User: The target is the antirestriction protein ArdR from the Pseudomonas syringae group.

Target sequence: MQQLIEALRSTAAKWRAGNLEYREGVVLIWQGAVYGWKDSLRDPSDENPGVYAVNETDHIFIAEGGDECNGAKCWVAAVLDNK

Starting nanobody, numbered sequentially like the target: QVQLQESGGGLVQAGGSLRLSCATSTHLRSLYLMAWFRQAPGKEREFVAVLRPPLGRTDYANSVKNRFTISRDNAKNTVYLQMNSLKPEDTAVYYCAAKTGLRRSISDQKHYNWGQGTQVTVSS

Here is the predicted structure of the unmutated complex.
């Protein structure tokens, strides 16, 4: 849903604006709140399935597969070209 | 896998101060949390302090509140434990630990990365 994409981008942008050292990498969002950041889109098994990651150019990824005990299997692009 | 290396342990007089360091092999900001634990001979490992790097939150065990301070240097990928007003009961091996993501563990501490420990001895 377009509304979710806009909320994720807004949430990540707000967090980056208050955390200027975090200029690259991905902002990690769980249930609408930022909980972390990583320097690259990596290690999906560190995260619960359903975690969102937003990179510095507003591309959105979701952690898919696996389960909460073992973590996700992969990161998947959450849809549209963000140019 | 995150590698952790503690340093800064040693012998100190009661009332003195000591600063422990924990160097990590990755950006601190990429960790979900960093923590210090300690284990005295014959006792279970106990929580001392925690830092959640992206959130900037810290917390402490009641026994060390107002005496110990956890801090970080992001440029050096290092977490510190400043220990002031040391007491003989603070004598223990101090361990640095890290958790790399949100994932719920099947086993509590199996998914933590642990350092090798550094000995702190406080003499009266």
């Amino acid at each position: 849903m377009q509304q979710l994409i806009e909320a994720l981008r807004s949430t990540a942008a707000k967090w980056r604006a208050g955390n200027l050292e975090y200029r690259e990498g991905v902002v990690l969002i769980w249930q609408g709140a930022v909980y972390g950041w990583k320097d690259s889109l990596r290690d999906p098994s560190d995260e619960n399935p359903g975690v969102y990651a937003v990179n510095e150019t507003d591309h959105i990824f979701i952690a898919e597969g696996g389960d909460e005990c073992n973590g996700a299997k992969c990161w998947v692009a959450a849809v549209l070209d963000n140019k | 896998q995150v590698q952790l290396q503690e340093s800064g342990g040693g012998l100190v007089q009661a009332g003195g101060s000591l600063r422990l360091s924990c160097a990590t092999s990755t950006h601190l900001r990429s960790l979900y949390l960093m923590a210090w634990f300690r284990q005295a001979p014959g006792k279970e490992r106990e929580f001392v302090a925690v830092l959640r790097p992206p959130l900037g939150r810290t917390d402490y065990a009641n026994s060390v509140k107002n005496r110990f301070t956890i801090s970080r240097d992001n440029a050096k990928n290092t977490v510190y434990l400043q220990m002031n007003s040391l007491k003989p009961e603070d004598t223990a091996v101090y361990y640095c630990a890290a958790k790399t993501g949100l994932r719920r563990s099947i086993s509590d501490q199996k998914h933590y990365n642990w350092g090798q420990g550094t000995q702190v001895t406080v003499s009266s």

Reply: All structures and binding outcomes here are computed predictions, untested by experiment.

User: What is the expected effect of alanine in place of the nanobody's Pro54, with glycine in place of Arg104?

Reply: It is expected to enhance binding greatly. The starting nanobody has no reliable pose. Now Ala54 in CDR2 rests against the target's Gly36 and hydrogen-bonds through its backbone to Trp15, while Gly104 in CDR3 grazes the target's Asn48 and Glu68. Either mutation could be responsible, and both enter the baseline.

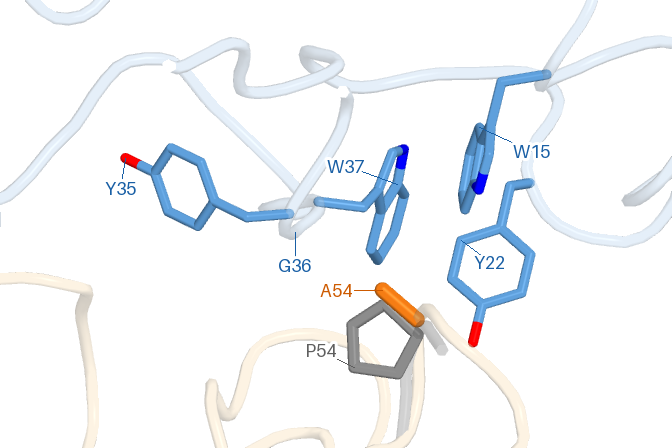
Alanine (orange) in place of Pro54 (gray), near target residues including Trp15 and Gly36 (blue). These views use one predicted model apiece and draw its polar contacts as dashes; the text counts only contacts that most of the models share.

User: Does phenylalanine in place of Arg29, with serine in place of Gly104, weaken binding?

Reply: Yes, predicted binding is far weaker. In the baseline, Arg29 in CDR1 lies against the target's Tyr22 and Trp37, and Gly104 makes only slight contact. The new design cannot be placed reliably, and the pair's effects are inseparable.

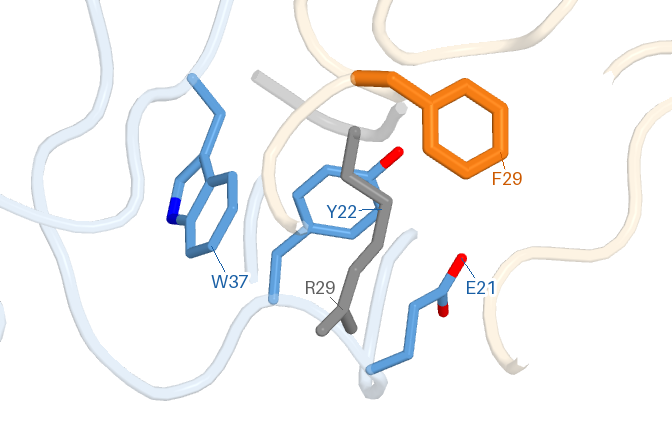
Phenylalanine in place of Arg29, overlaid on the baseline pose by the target's Tyr22 and Trp37.

User: Is phenylalanine in place of Leu102 bad news for binding?

Reply: Yes, very bad news in the prediction. This CDR3 leucine nestles against the target's Trp30 and Tyr35, with backbone hydrogen bonds to Asp46 and Glu47. Phenylalanine keeps all that and reaches Asn48, so the contacts don't explain the drop. Its rigid ring may fit less comfortably.

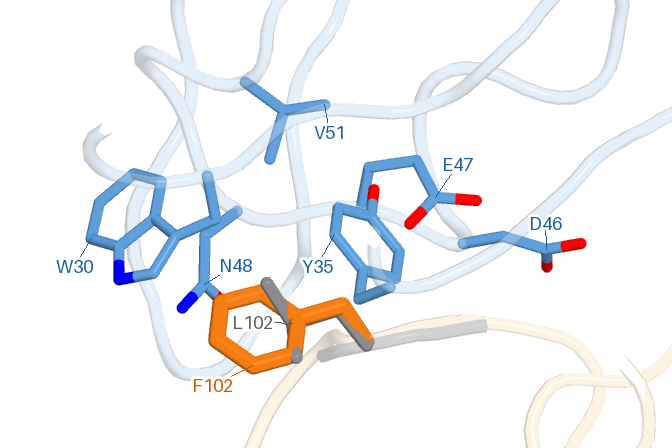
Phenylalanine in place of Leu102, near the target's Trp30, Tyr35 and Asn48.

User: Does tyrosine in place of Arg29 make the nanobody stickier?

Reply: No, it is modelled as far less sticky. The contacts with the target's Tyr22 and Trp37 give way to an uncertain pose. Arginine's flexible, positively charged side chain can lie favorably against aromatic rings, something tyrosine may fail to reproduce here.

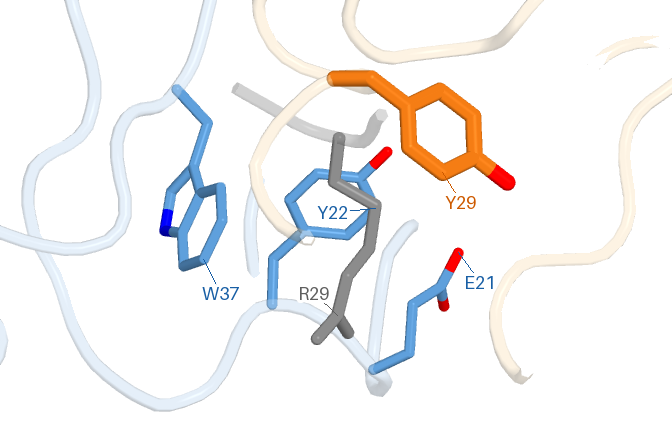
Tyrosine in place of Arg29, overlaid on the baseline pose by the target's Tyr22 and Trp37.

User: What should threonine in place of Tyr32 do to binding?

Reply: It is expected to diminish it sharply. Tyr32 in CDR1 leans on the target's Tyr35, which the shorter threonine hardly reaches. CDR3 also rearranges, gaining hydrogen bonds to the target's Asn48 and Asn70 but losing those to Lys38 and Cys69. The ring may help seat both loops.

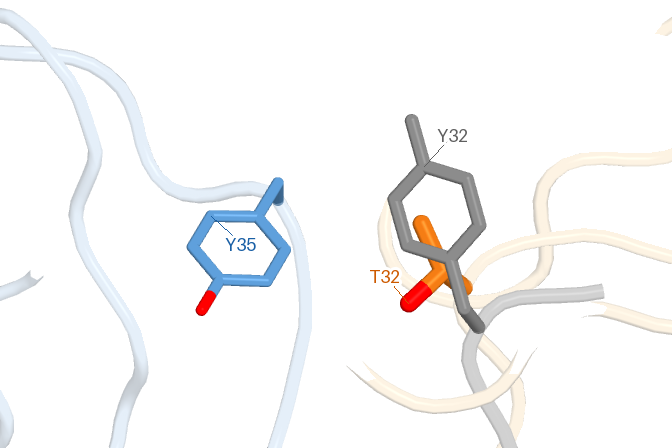
Threonine in place of Tyr32, beside the target's Tyr35.

User: Does glutamate in place of Arg52 make a weaker binder?

Reply: No, predicted binding is about unchanged. Arg52 in CDR2 only brushes the target's Tyr35. Glutamate makes no lasting contact, while Gly104 gains a backbone hydrogen bond with the target's Glu68. Positive charge seems dispensable here, but the baseline keeps arginine.

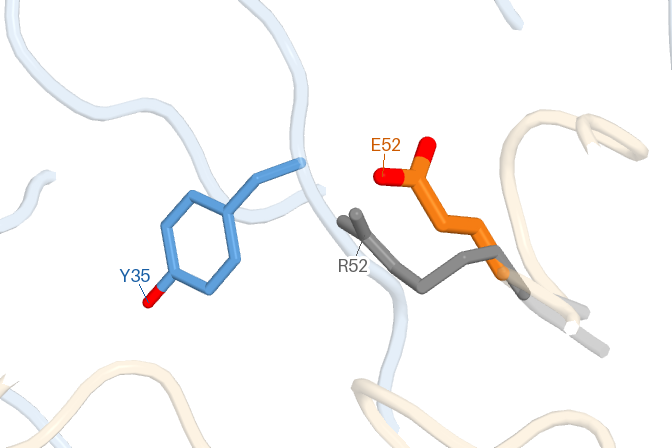
Glutamate in place of Arg52, near the target's Tyr35.

User: Is tryptophan in place of Pro53 bad news?

Reply: Yes, the prediction is worse. Proline's backbone hydrogen-bonds to the target's Tyr22, which tryptophan merely skims. Ala54 gains contact with the target's Trp15, and Gly104 bonds to Glu68, without compensating. Proline's rigidity may help shape CDR2.

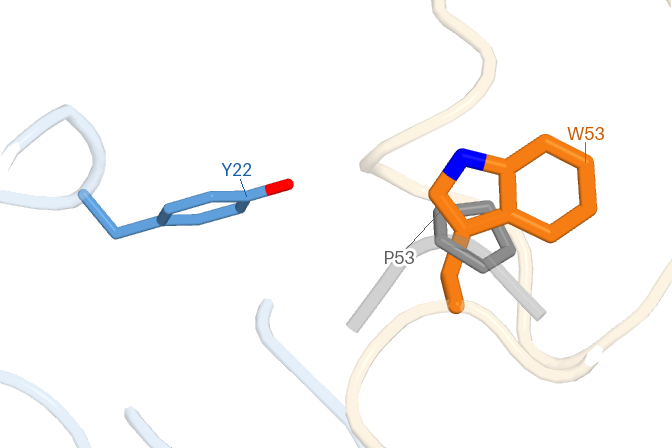
Tryptophan in place of Pro53, beside the target's Tyr22.

User: Is the nanobody stickier with glycine in place of Leu102?

Reply: No, it is predicted to be less sticky. Leucine's contacts with the target's Trp30 and Tyr35 vanish and the pose shifts. Glycine's backbone bonds instead to the target's Trp37, Asp39 and Arg42, and the nanobody's Arg103 lets go of Cys69. Leucine probably serves as a hydrophobic anchor.

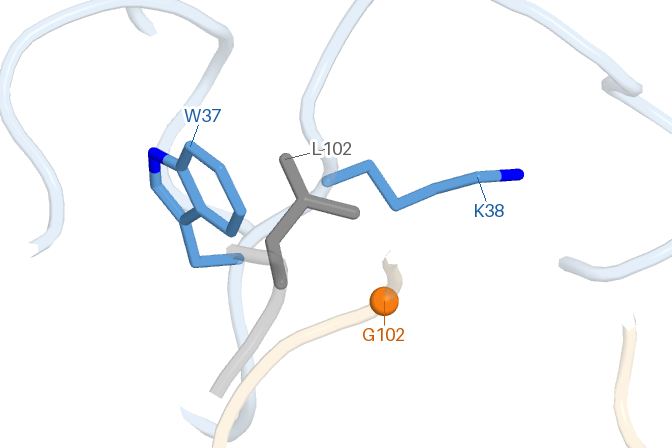
Glycine in place of Leu102, with the old binder overlaid on the new pose by the target's Trp37 and Lys38.

User: What is expected from leucine in place of Tyr32, with serine in place of Arg103?

Reply: Binding is expected to fall steeply, and no dependable pose remains. In the baseline, Tyr32 meets the target's Tyr35, while Arg103 lies along Asp46, Glu47 and Cys69 through Gly71, hydrogen-bonding to the backbones of Ser45, Asp46 and Cys69. Serine is probably too short for that role, though leucine may share the blame.

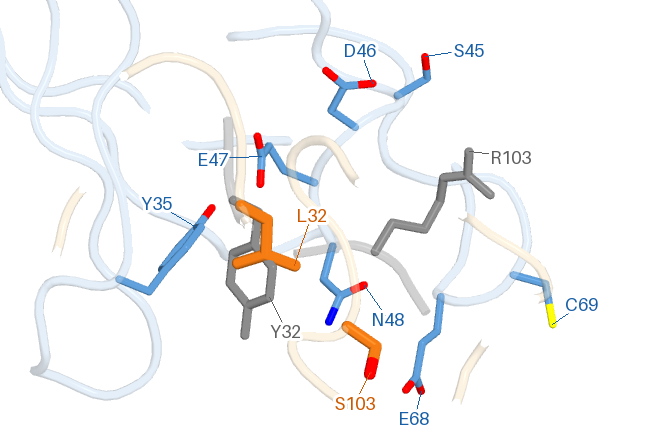
Serine in place of Arg103 and leucine in place of Tyr32, overlaid on the baseline pose by the target's Tyr35, Asp46 and Cys69.

User: Does leucine in place of Ala54 weaken binding?

Reply: Yes, it is computed to be weaker. Leucine touches the target's Trp15, Tyr22, Gly36 and Trp37, and the nanobody's Arg52 gains a hydrogen bond to the target's Tyr35. However, alanine's backbone bond to Trp15 is lost, perhaps because the extra bulk holds the loop away.

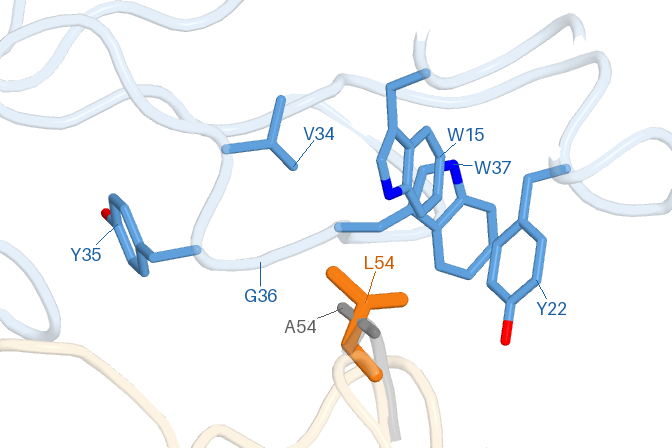
Leucine in place of Ala54, among the target's Trp15, Tyr22, Gly36 and Trp37.

User: Is methionine in place of Tyr32, with aspartate in place of Leu55, bad news?

Reply: Yes, the predicted loss is large. Methionine still meets the target's Tyr35, aspartate drops Leu55's faint contact with Val34, and Gly104 bonds to the target's Glu68. These small changes explain little. The missing ring or the new negative charge near an acidic target could be responsible.

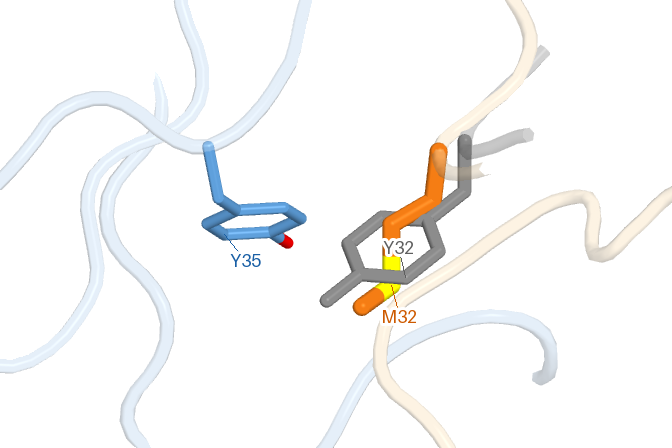
Methionine in place of Tyr32, beside the target's Tyr35.

User: Does phenylalanine in place of Tyr32 make it stickier?

Reply: Yes, it is modelled as stickier, and this becomes the baseline. Both rings sit against the target's Tyr35, so the contacts don't explain the gain. The position seems to suit an aromatic ring without the polar hydroxyl.

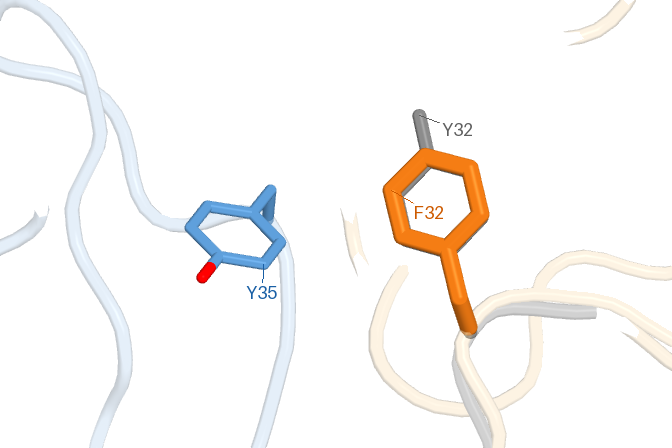
Phenylalanine in place of Tyr32, beside the target's Tyr35.

User: What is the expected effect of arginine in place of Thr100, with tyrosine in place of His111?

Reply: It is expected to enhance binding, and both CDR3 mutations join the baseline. Thr100 hydrogen-bonds to the target's Lys38 and Asp46. Arginine instead forms salt bridges with Asp43 and Asp46, despite the like charge of the target's nearby Arg42. Tyr111, like histidine, only grazes the target's Cys69, and Gly104 gains the backbone bond with Glu68. The salt bridges are a plausible cause, but neither mutation appears alone.

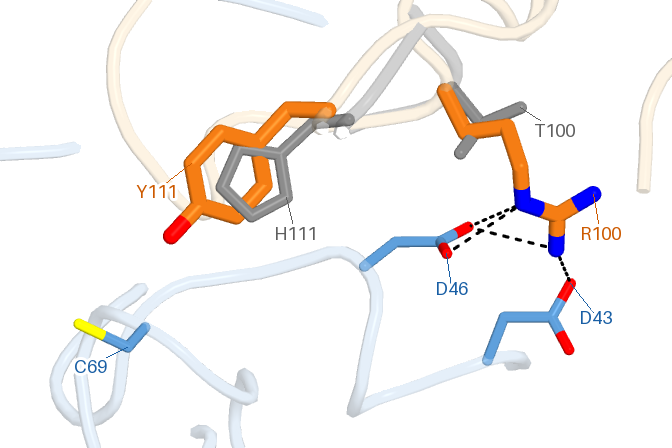
Arginine in place of Thr100 and tyrosine in place of His111, near the target's Asp43, Asp46 and Cys69.

User: Does tyrosine in place of Ala54 make a weaker binder?

Reply: Yes, far weaker by prediction. Tyrosine spreads over the target's Trp15, Val34, Tyr35 and Gly36 but, like leucine, forfeits the backbone bond to Trp15. A close approach seems to matter more here than wider contact.

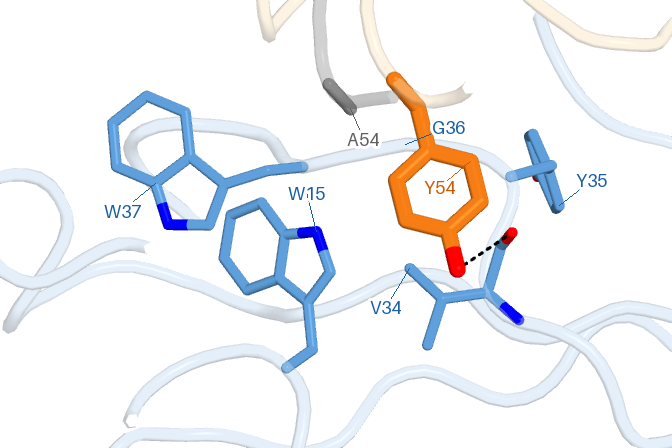
Tyrosine in place of Ala54, near the target's Trp15, Val34, Tyr35 and Gly36.

User: Is glycine in place of Arg52 bad news?

Reply: Yes, it is predicted to hurt badly. The light touch on the target's Tyr35 disappears, and Ala54 loses its hold on the target's Trp15 and Gly36. Since glutamate is tolerated in the earlier design, glycine's flexibility may be what unsettles CDR2.

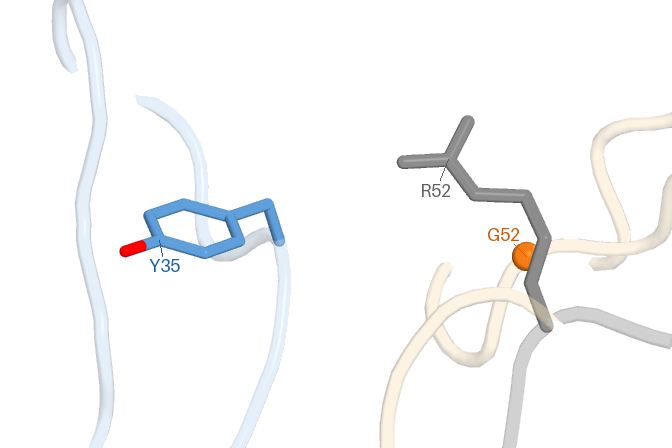
Glycine in place of Arg52, near the target's Tyr35.

User: Is it stickier with valine in place of Arg29 and phenylalanine in place of Pro53?

Reply: No, it is expected to be far less sticky, with no trustworthy pose. In the baseline, Arg29 hydrogen-bonds to the target's Glu21 backbone and rests on Tyr22 and Trp37, while Pro53 just reaches Tyr22. Both positions also suffer when mutated singly, so either mutation could contribute.

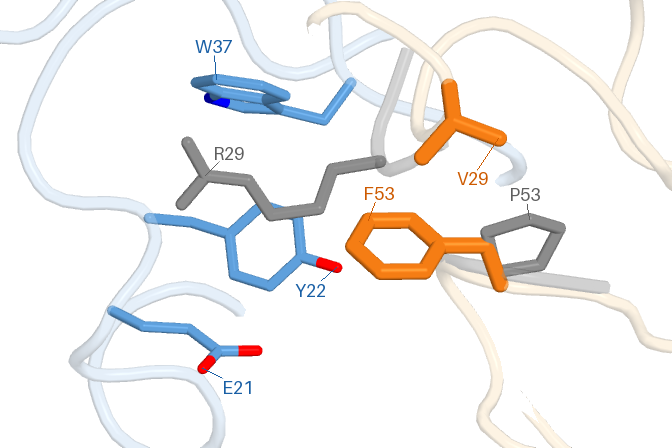
Valine in place of Arg29 and phenylalanine in place of Pro53, overlaid on the baseline pose by the target's Glu21, Tyr22 and Trp37.

User: Which design is best overall?

Reply: The one carrying Phe32, Ala54, Arg100, Gly104 and Tyr111. It has a confidently modelled interface and far better predicted binding than the start.

Final sequence: QVQLQESGGGLVQAGGSLRLSCATSTHLRSLFLMAWFRQAPGKEREFVAVLRPALGRTDYANSVKNRFTISRDNAKNTVYLQMNSLKPEDTAVYYCAAKRGLRGSISDQKYYNWGQGTQVTVSS

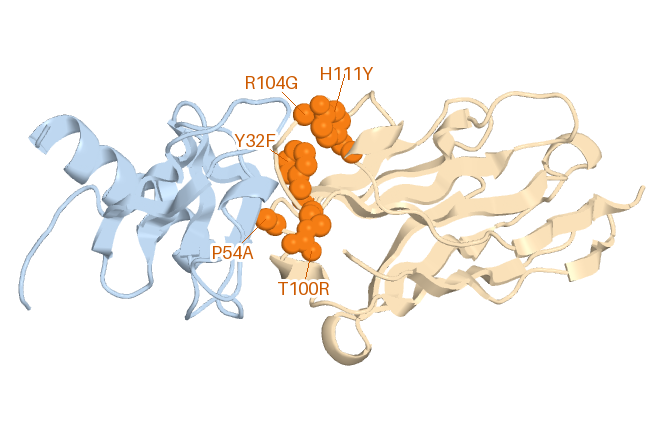
The final complex, with the target pale blue, the nanobody pale orange and its mutated side chains as orange spheres.

User: What does this target want from a binder?

Reply: The predictions favor aromatic and hydrophobic contact beside well-placed arginines. In CDR3, that means Leu102 against the target's Trp30 and Tyr35, Arg103 along Asp46, Glu47 and Cys69, and probably Arg100 paired with Asp43 and Asp46, with glycine at 104. In CDR1, they favor Arg29 against the target's Tyr22 and Trp37, and phenylalanine at 32 against Tyr35. In CDR2, they favor proline at 53 and a small alanine at 54, whose backbone can reach the target's Trp15.

They disfavor replacing Arg29, losing the ring at 32, bulk at 53 or 54, phenylalanine at 102, and glycine at 52 or 102. Larger side chains that touch more of this target repeatedly give poorer predicted binding.